An arginine stands among the greasy side chains of a helix in ferrous iron transport protein A from Eubacteriales, beside a run of strands and loops. This surface is the target of a nanobody.

Target sequence, possibly one domain of the protein: MKENLHATKKANALCDLKKGQFGCVNGLDSSEGMNRRLQDIGLIEGTTVECVQLSPGGELAAYLVRGAVMALRTEDAAKVYINKM

Starting nanobody: QVQLVESGGGSVQAGGSLRLSCAASGSTSSVYAYGWFRQAPGKEREGVAALIIAIDYTYYADSVKGRFTVSLDNAKNTVYLQMNSLKPEDTALYYCAAARDSMLIIRSPSSYDYWGQGTQVTVSA

Folding the sequences together gives this model.
């Protein structure tokens, strides 16, 4: 089981997506409890995520994950690693 | 720290309209989302509509899309749910909820930090 994929560098995180962009989840780096909540809604390796809206300052964004919309602050979204699509 | 008081519920015939109101008071400046949920007898509480304030994003359950509209009056700290073309299956206790902390999963009741007491909506055939 891999809870974190990094040690060296990450190309992109969920917070790097702009409105309308898609990413594919490749790892989570939050606390065990937060990782579990994110996984429960489908933020697992291989899952496609779309950024559907950003706040004007970029502090908060809404993401579509497997038919569910979630809002995440940038600090939390930064710990969800993705490959841009 | 945030209190939510719903009003506007009542009885209406199918095809009718109601507007629910949710007055928010207390430490509301950090609330970033409001949601409307409903619970019919014998069913689980389900998300109906939600609004994420800072990003002007609204969510609607498939069963209410095109019939219900959520909106916010910032000056009054009041959230509205306009319900048109009501059906008997819309009969339920309707709750207002607010999210202030942590991650929000828009349809998940556990993502909302504050809740009202609910207002009953009854739609007769």
């Amino acid at each position: 089981m891999k809870e974190n994929l990094h040690a060296t560098k990450k190309a992109n995180a969920l917070c790097d997506l702009k409105k309308g962009q898609f990413g594919c989840v490749n790892g989570l780096d939050s606390s065990e409890g937060m990782n579990r909540r994110l996984q429960d809604i489908g933020l697992i390796e291989g899952t496609t995520v779309e950024c559907v809206q950003l706040s004007p300052g970029g502090e908060l964004a809404a993401y579509l994950v497997r038919g569910a919309v979630m809002a995440l602050r940038t600090e939390d979204a930064a710990k969800v690693y993705i490959n841009k699509m | 720290q945030v209190q939510l008081v719903e009003s506007g519920g009542g009885s209406v015939q199918a095809g009718g309209s109601l507007r629910l109101s949710c007055a928010a008071s207390g430490s509301t400046s950090s609330v970033y989302a409001y949601g409307w949920f409903r619970q019919a007898p014998g069913k689980e509480r389900e998300g109906v509509a939600a609004l994420i304030i800072a990003i002007d994003y609204t969510y609607y359950a498939d069963s209410v899309k095109g019939r219900f509209t959520v909106s916010l009056d910032n000056a009054k700290n009041t959230v509205y749910l306009q319900m048109n073309s009501l059906k008997p299956e819309d009969t339920a206790l309707y709750y207002c909820a607010a999210a202030r902390d942590s991650m929000l999963i828009i349809r998940s009741p556990s993502s909302y930090d504050y809740w009202g007491q609910g207002t009953q909506v009854t739609v007769s055939a």

That arginine is the target's Arg37, and the nanobody's CDR3 lies against it and the neighbouring strand. Numbering runs sequentially along each chain and follows no antibody scheme. Every substitution is in the nanobody, and the residues it touches are the target's. All structures and outcomes here come from computation, not measurement.

Q: Ile55 in CDR2 rests on Gln53, Leu54, Ser55 and Ala62, while Leu104 in CDR3 touches Ala71 and shares a backbone hydrogen bond with it. What does I55Q/L104H do?

A: The mutant scores far below the parent sequence, and its position on the target is uncertain. Putting polar groups at two hydrophobic contacts may be costly, though neither can be blamed alone.

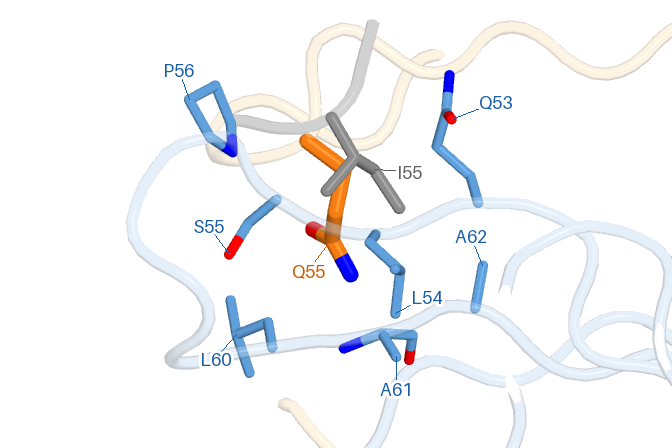
I55Q beside target Gln53 to Pro56 and Leu60 to Ala62, with the old side chain in gray, the new in orange and target residues in blue. Dashes in these pictures mark polar contacts in a single prediction; the text counts only contacts that most of the models share.

Q: Arg107 in CDR3 only grazes Gly67 and Ala68. What happens with R107G?

A: The substitution is predicted to be harmless, but brings no gain and is not kept. Glycine makes no lasting contact, so the arginine apparently contributes little here.

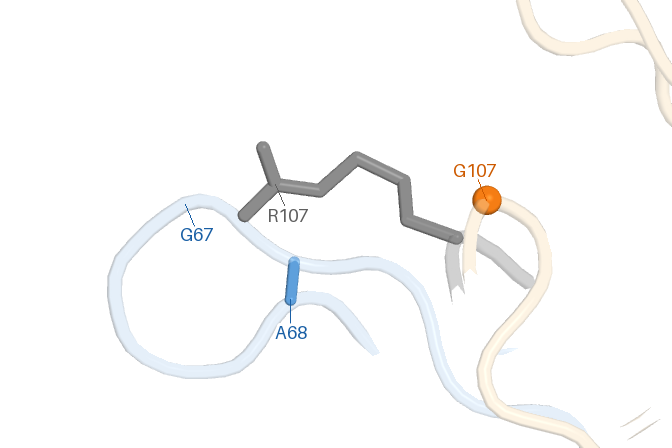
R107G near target Gly67 and Ala68.

Q: Return to Ile55, on the patch around Gln53, and Leu104, on Ala71. How does I55M/L104F fare?

A: The modelled interface improves, and this becomes the parent sequence. Met55 gives up Leu54 but reaches Leu60 and Ala61, Phe104 keeps both interactions with Ala71, and the nanobody's Ser102 now meets Arg73. Larger hydrophobic groups may cover the surface better, but this mutant cannot divide the credit.

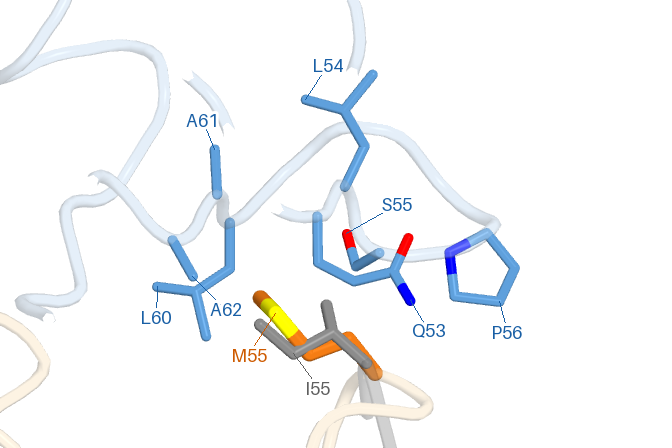
I55M with target Gln53 to Pro56 and Leu60 to Ala62.

Q: Ile106 in CDR3 lies against Val69, and their backbones are hydrogen bonded. What about I106S?

A: It is predicted to bind far more weakly. Serine keeps both interactions and adds a hydrogen bond to the Val69 backbone, while the nanobody's Tyr59 and Arg107 gain contacts. These apparently cannot replace a substantial hydrophobic side chain against valine.

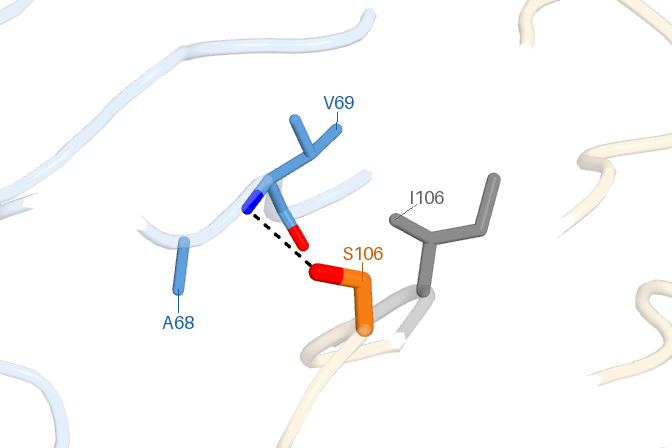
I106S beside target Ala68 and Val69.

Q: Met55 touches Gln53, Ser55 and Leu60 to Ala62, and Met103 in CDR3 nestles among Met34, Arg37, Leu38, Ile41 and Leu72. What follows from M55Y/M103S?

A: The pair is predicted to be very harmful, and no reliable binding arrangement emerges. Serine could leave the hydrophobic cluster unfilled, tyrosine could crowd its patch, or both.

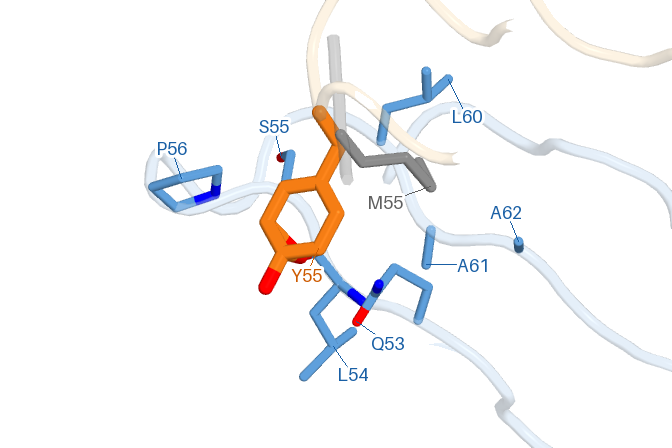
M55Y with target Gln53 to Pro56 and Leu60 to Ala62.

Q: Phe104 sits on Ala71, backbone bonded to backbone. Does the hydroxyl added by F104Y matter?

A: The modelled interface deteriorates sharply. The same contacts remain, so they do not explain the loss. Perhaps the hydroxyl lacks room or a partner.

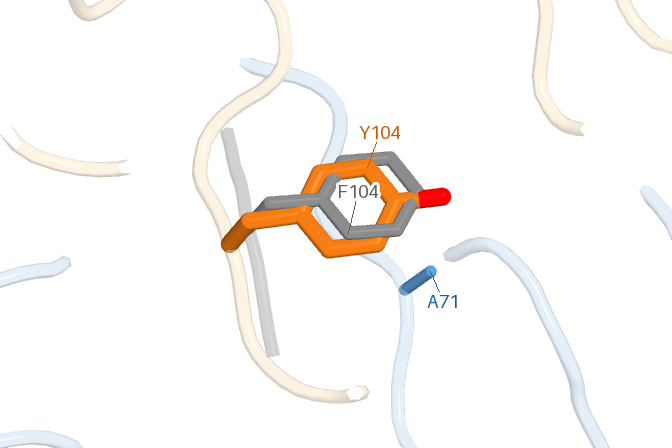
F104Y beside target Ala71.

Q: Asp101 in CDR3 forms a salt bridge with Arg37. What comes of D101E?

A: This mutant scores well below the parent sequence, although glutamate still makes the bridge. The extra methylene may strain the loop's geometry.

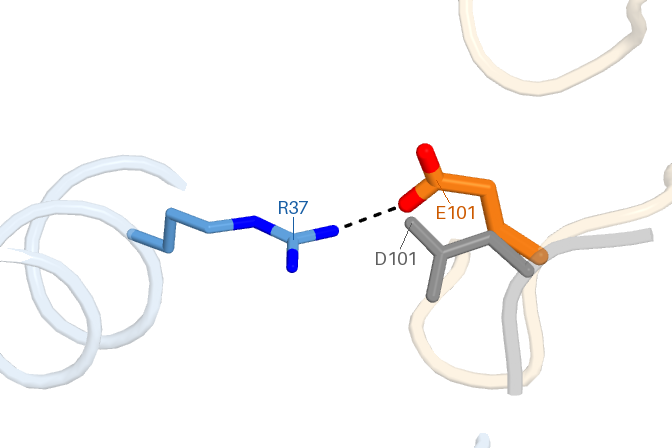
D101E with target Arg37.

Q: Tyr57 in CDR2 covers Val52, Gln53 and Val69. How does Y57R do?

A: Predicted binding is much weaker, and the nanobody cannot be placed with confidence. A charged, flexible side chain is probably a poor replacement for a ring over two valines.

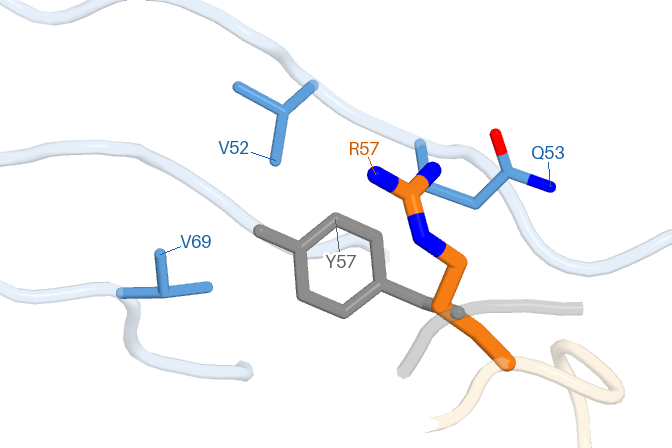
Y57R near target Val52, Gln53 and Val69.

Q: Met55 spans the patch from Gln53 to Ala62, and Ile105 in CDR3 leans on Ile41. What is the effect of M55P/I105V?

A: Together they are predicted to be harmful. Pro55 trades Ala62 for Leu54, and Val105 still touches Ile41. Smaller side chains or proline's stiff backbone could be responsible, but the effects are not separated.

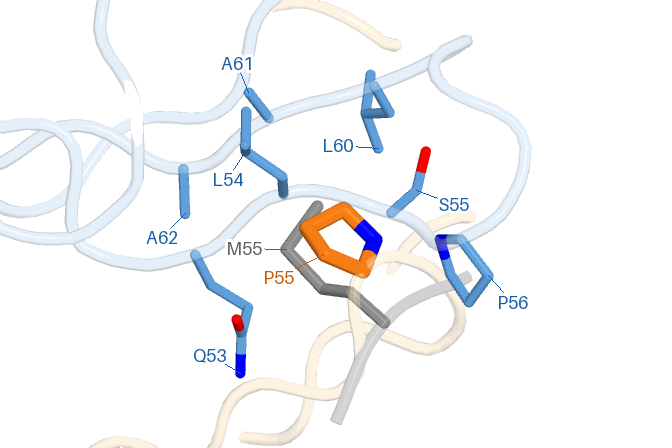
M55P with target Gln53 to Pro56 and Leu60 to Ala62.

Q: Arg100 in CDR3 has no consistent contact with the target. What do you expect from R100T?

A: The modelled interface improves greatly, and the mutant becomes the parent sequence. Threonine makes no lasting contact either, so the cause looks indirect. It may favor the loop's bound shape, or remove a positive charge that opposes the target's Arg37 and Arg73 from a distance.

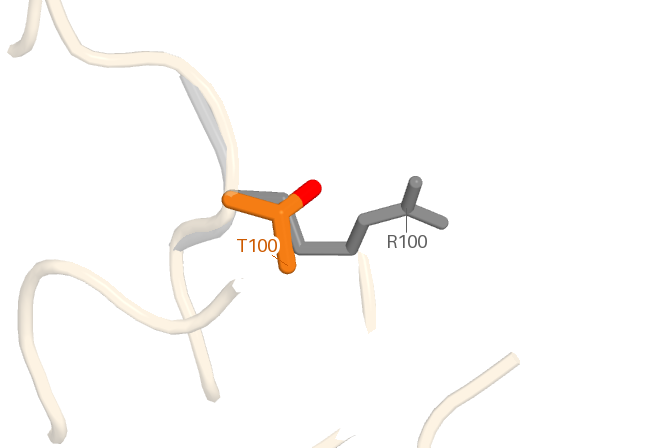
R100T, with no target residue close enough to be drawn.

Q: With Thr100 in place, Tyr57 still covers Val52, Gln53 and Val69. What does Y57R do now?

A: Again it scores far below the parent sequence. Arg57 keeps Gln53, loses both valines and approaches the like charge of the target's Lys19. Lost hydrophobic contact and repulsion probably outweigh a new hydrogen bond from the nanobody's Ser102 to Arg73.

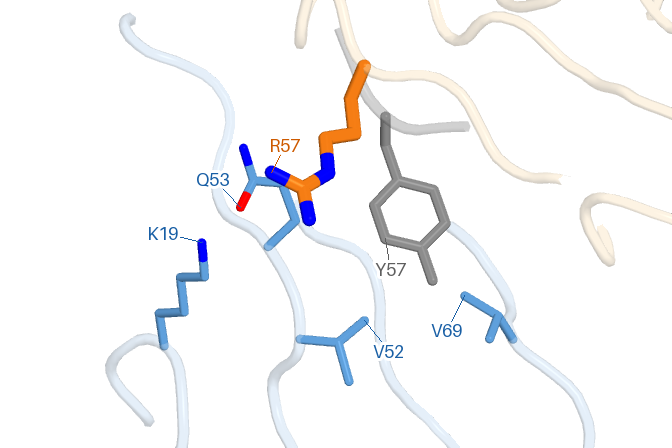
Y57R with target Lys19, Val52, Gln53 and Val69.

Q: Met103 reaches Met34, Arg37, Leu38, Ile41 and Leu72. What happens with M103I?

A: The mutant is predicted to bind more weakly. Isoleucine keeps Met34 and Arg37 and meets Asp76, but loses Leu38, Ile41 and Leu72. A shorter, branched side chain seems unable to reach as far into the cluster.

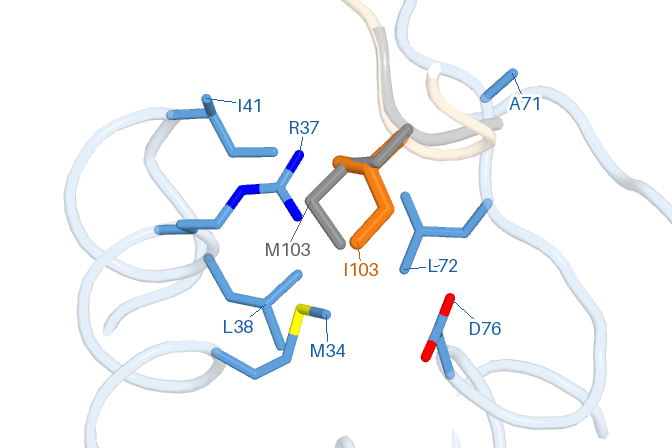
M103I among target Met34, Arg37, Leu38, Ile41, Ala71, Leu72 and Asp76.

Q: Phe104 rests on Ala71 and bonds to its backbone. What if F104L restores the starting residue?

A: The reversal is predicted to be very harmful. Leucine keeps both interactions, but the nanobody's Ser102 loses Arg73, and its Met103 exchanges Ile41 for Met70. This isolates a benefit of phenylalanine in this parent sequence, perhaps from holding neighbouring residues in position.

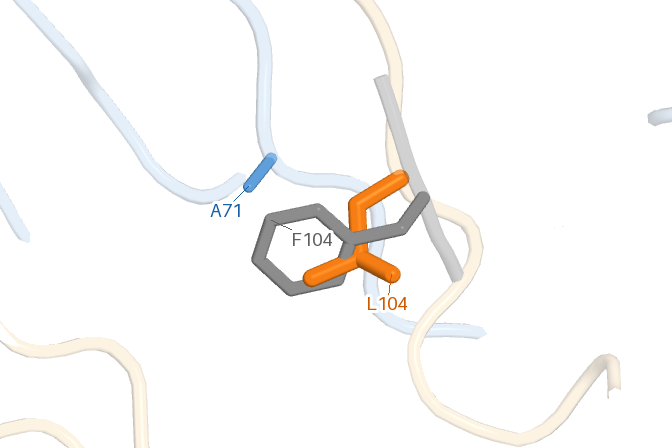
F104L beside target Ala71.

Q: Tyr32 in CDR1 brushes Leu60 and Arg73. How does Y32W compare?

A: It scores about level with the parent sequence and is not carried forward. Tryptophan lies against Glu59, Leu60 and Arg73, but more contact here evidently brings no net gain.

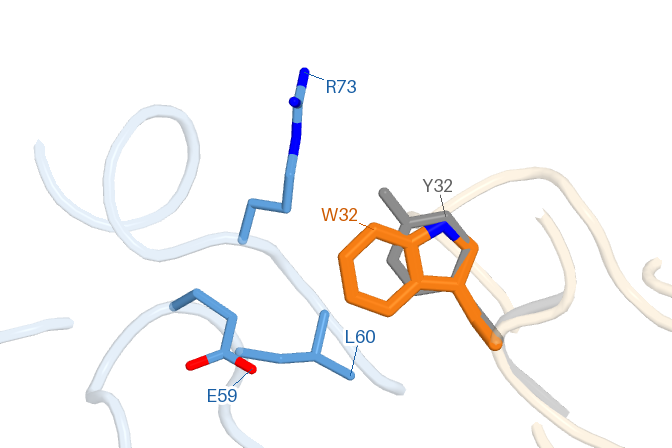
Y32W with target Glu59, Leu60 and Arg73.

Q: Asp101 still pairs with Arg37. What does D101E do alongside Thr100?

A: The modelled interface deteriorates. This time glutamate loses the salt bridge and hardly reaches Arg37. Since it fares worse with or without the bridge, side-chain length appears to matter as well as charge.

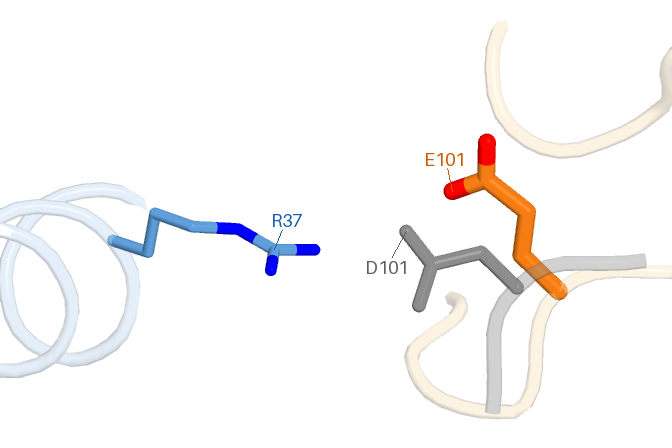
D101E near target Arg37.

Q: Tyr32 lightly touches Leu60 and Arg73, and Phe104 lies on Ala71. What is the result of Y32F/F104V?

A: Much weaker binding is predicted. Phe32 settles against Leu60 and Arg73, and the nanobody's Met103 gains Met70. Val104 keeps the backbone hydrogen bond but no longer packs against Ala71. Given F104L, losing the ring is the likelier cause, though Y32F is not tested alone.

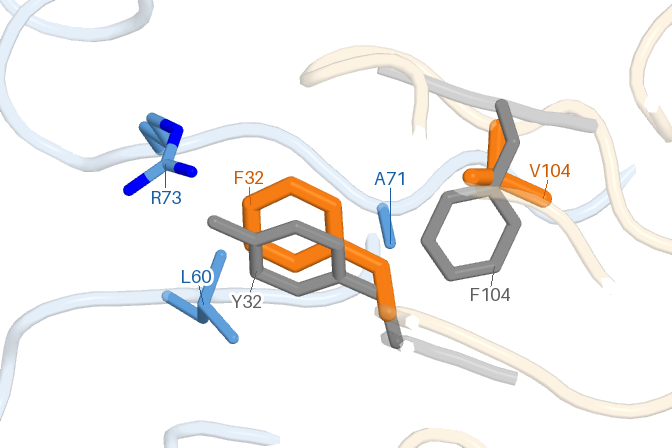
F104V and Y32F with target Leu60, Ala71 and Arg73.

Q: Ile106 touches Val69 and bonds to its backbone. What about I106M?

A: The substitution is predicted to be helpful and is kept. Methionine makes the same interactions, so the contacts offer no clear explanation. A longer, flexible hydrophobic chain may fit the valine more closely, consistent with serine's poor showing.

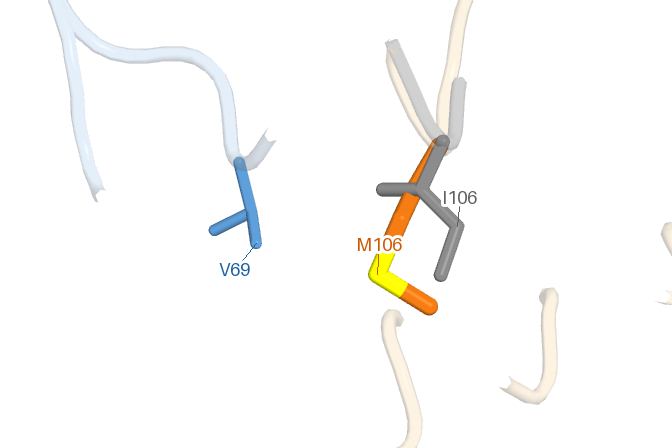
I106M beside target Val69.

The best design overall carries I55M/R100T/L104F/I106M. It scores far above the starting nanobody, and its interface is modelled with confidence.

Final sequence: QVQLVESGGGSVQAGGSLRLSCAASGSTSSVYAYGWFRQAPGKEREGVAALIIAMDYTYYADSVKGRFTVSLDNAKNTVYLQMNSLKPEDTALYYCAAATDSMFIMRSPSSYDYWGQGTQVTVSA

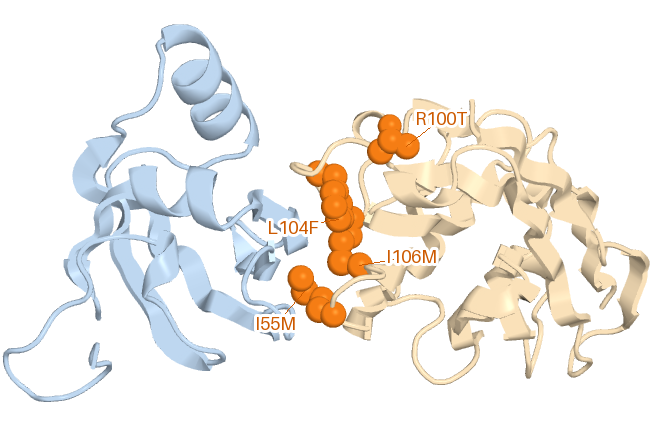
The final complex, with the target in pale blue, the nanobody in pale orange and side chains that differ from the start as orange spheres.

The predictions favor a CDR3 that runs along the target's strand, with backbone hydrogen bonds from positions 104 and 106 to Ala71 and Val69. Those bonds persist in poorer mutants, so the side chains matter too: phenylalanine at 104 and methionine at 106. Methionine at 103 suits the cluster around the target's Leu38, Ile41 and Leu72, with the nanobody's Ile105 also covering Ile41. The target's Arg37 is better served by aspartate than glutamate at 101, and threonine is strongly preferred to arginine at 100 despite making no steady contact.

In CDR2, the predictions favor tyrosine at 57 over the target's Val52 and Val69. Methionine at 55 fits the patch around its Leu60, although that substitution is never tested alone. Positions 32 and 107 look tolerant on limited evidence. The predictions argue against arginine at 57, isoleucine at 103, serine at 106, and both a smaller side chain and an added hydroxyl at 104.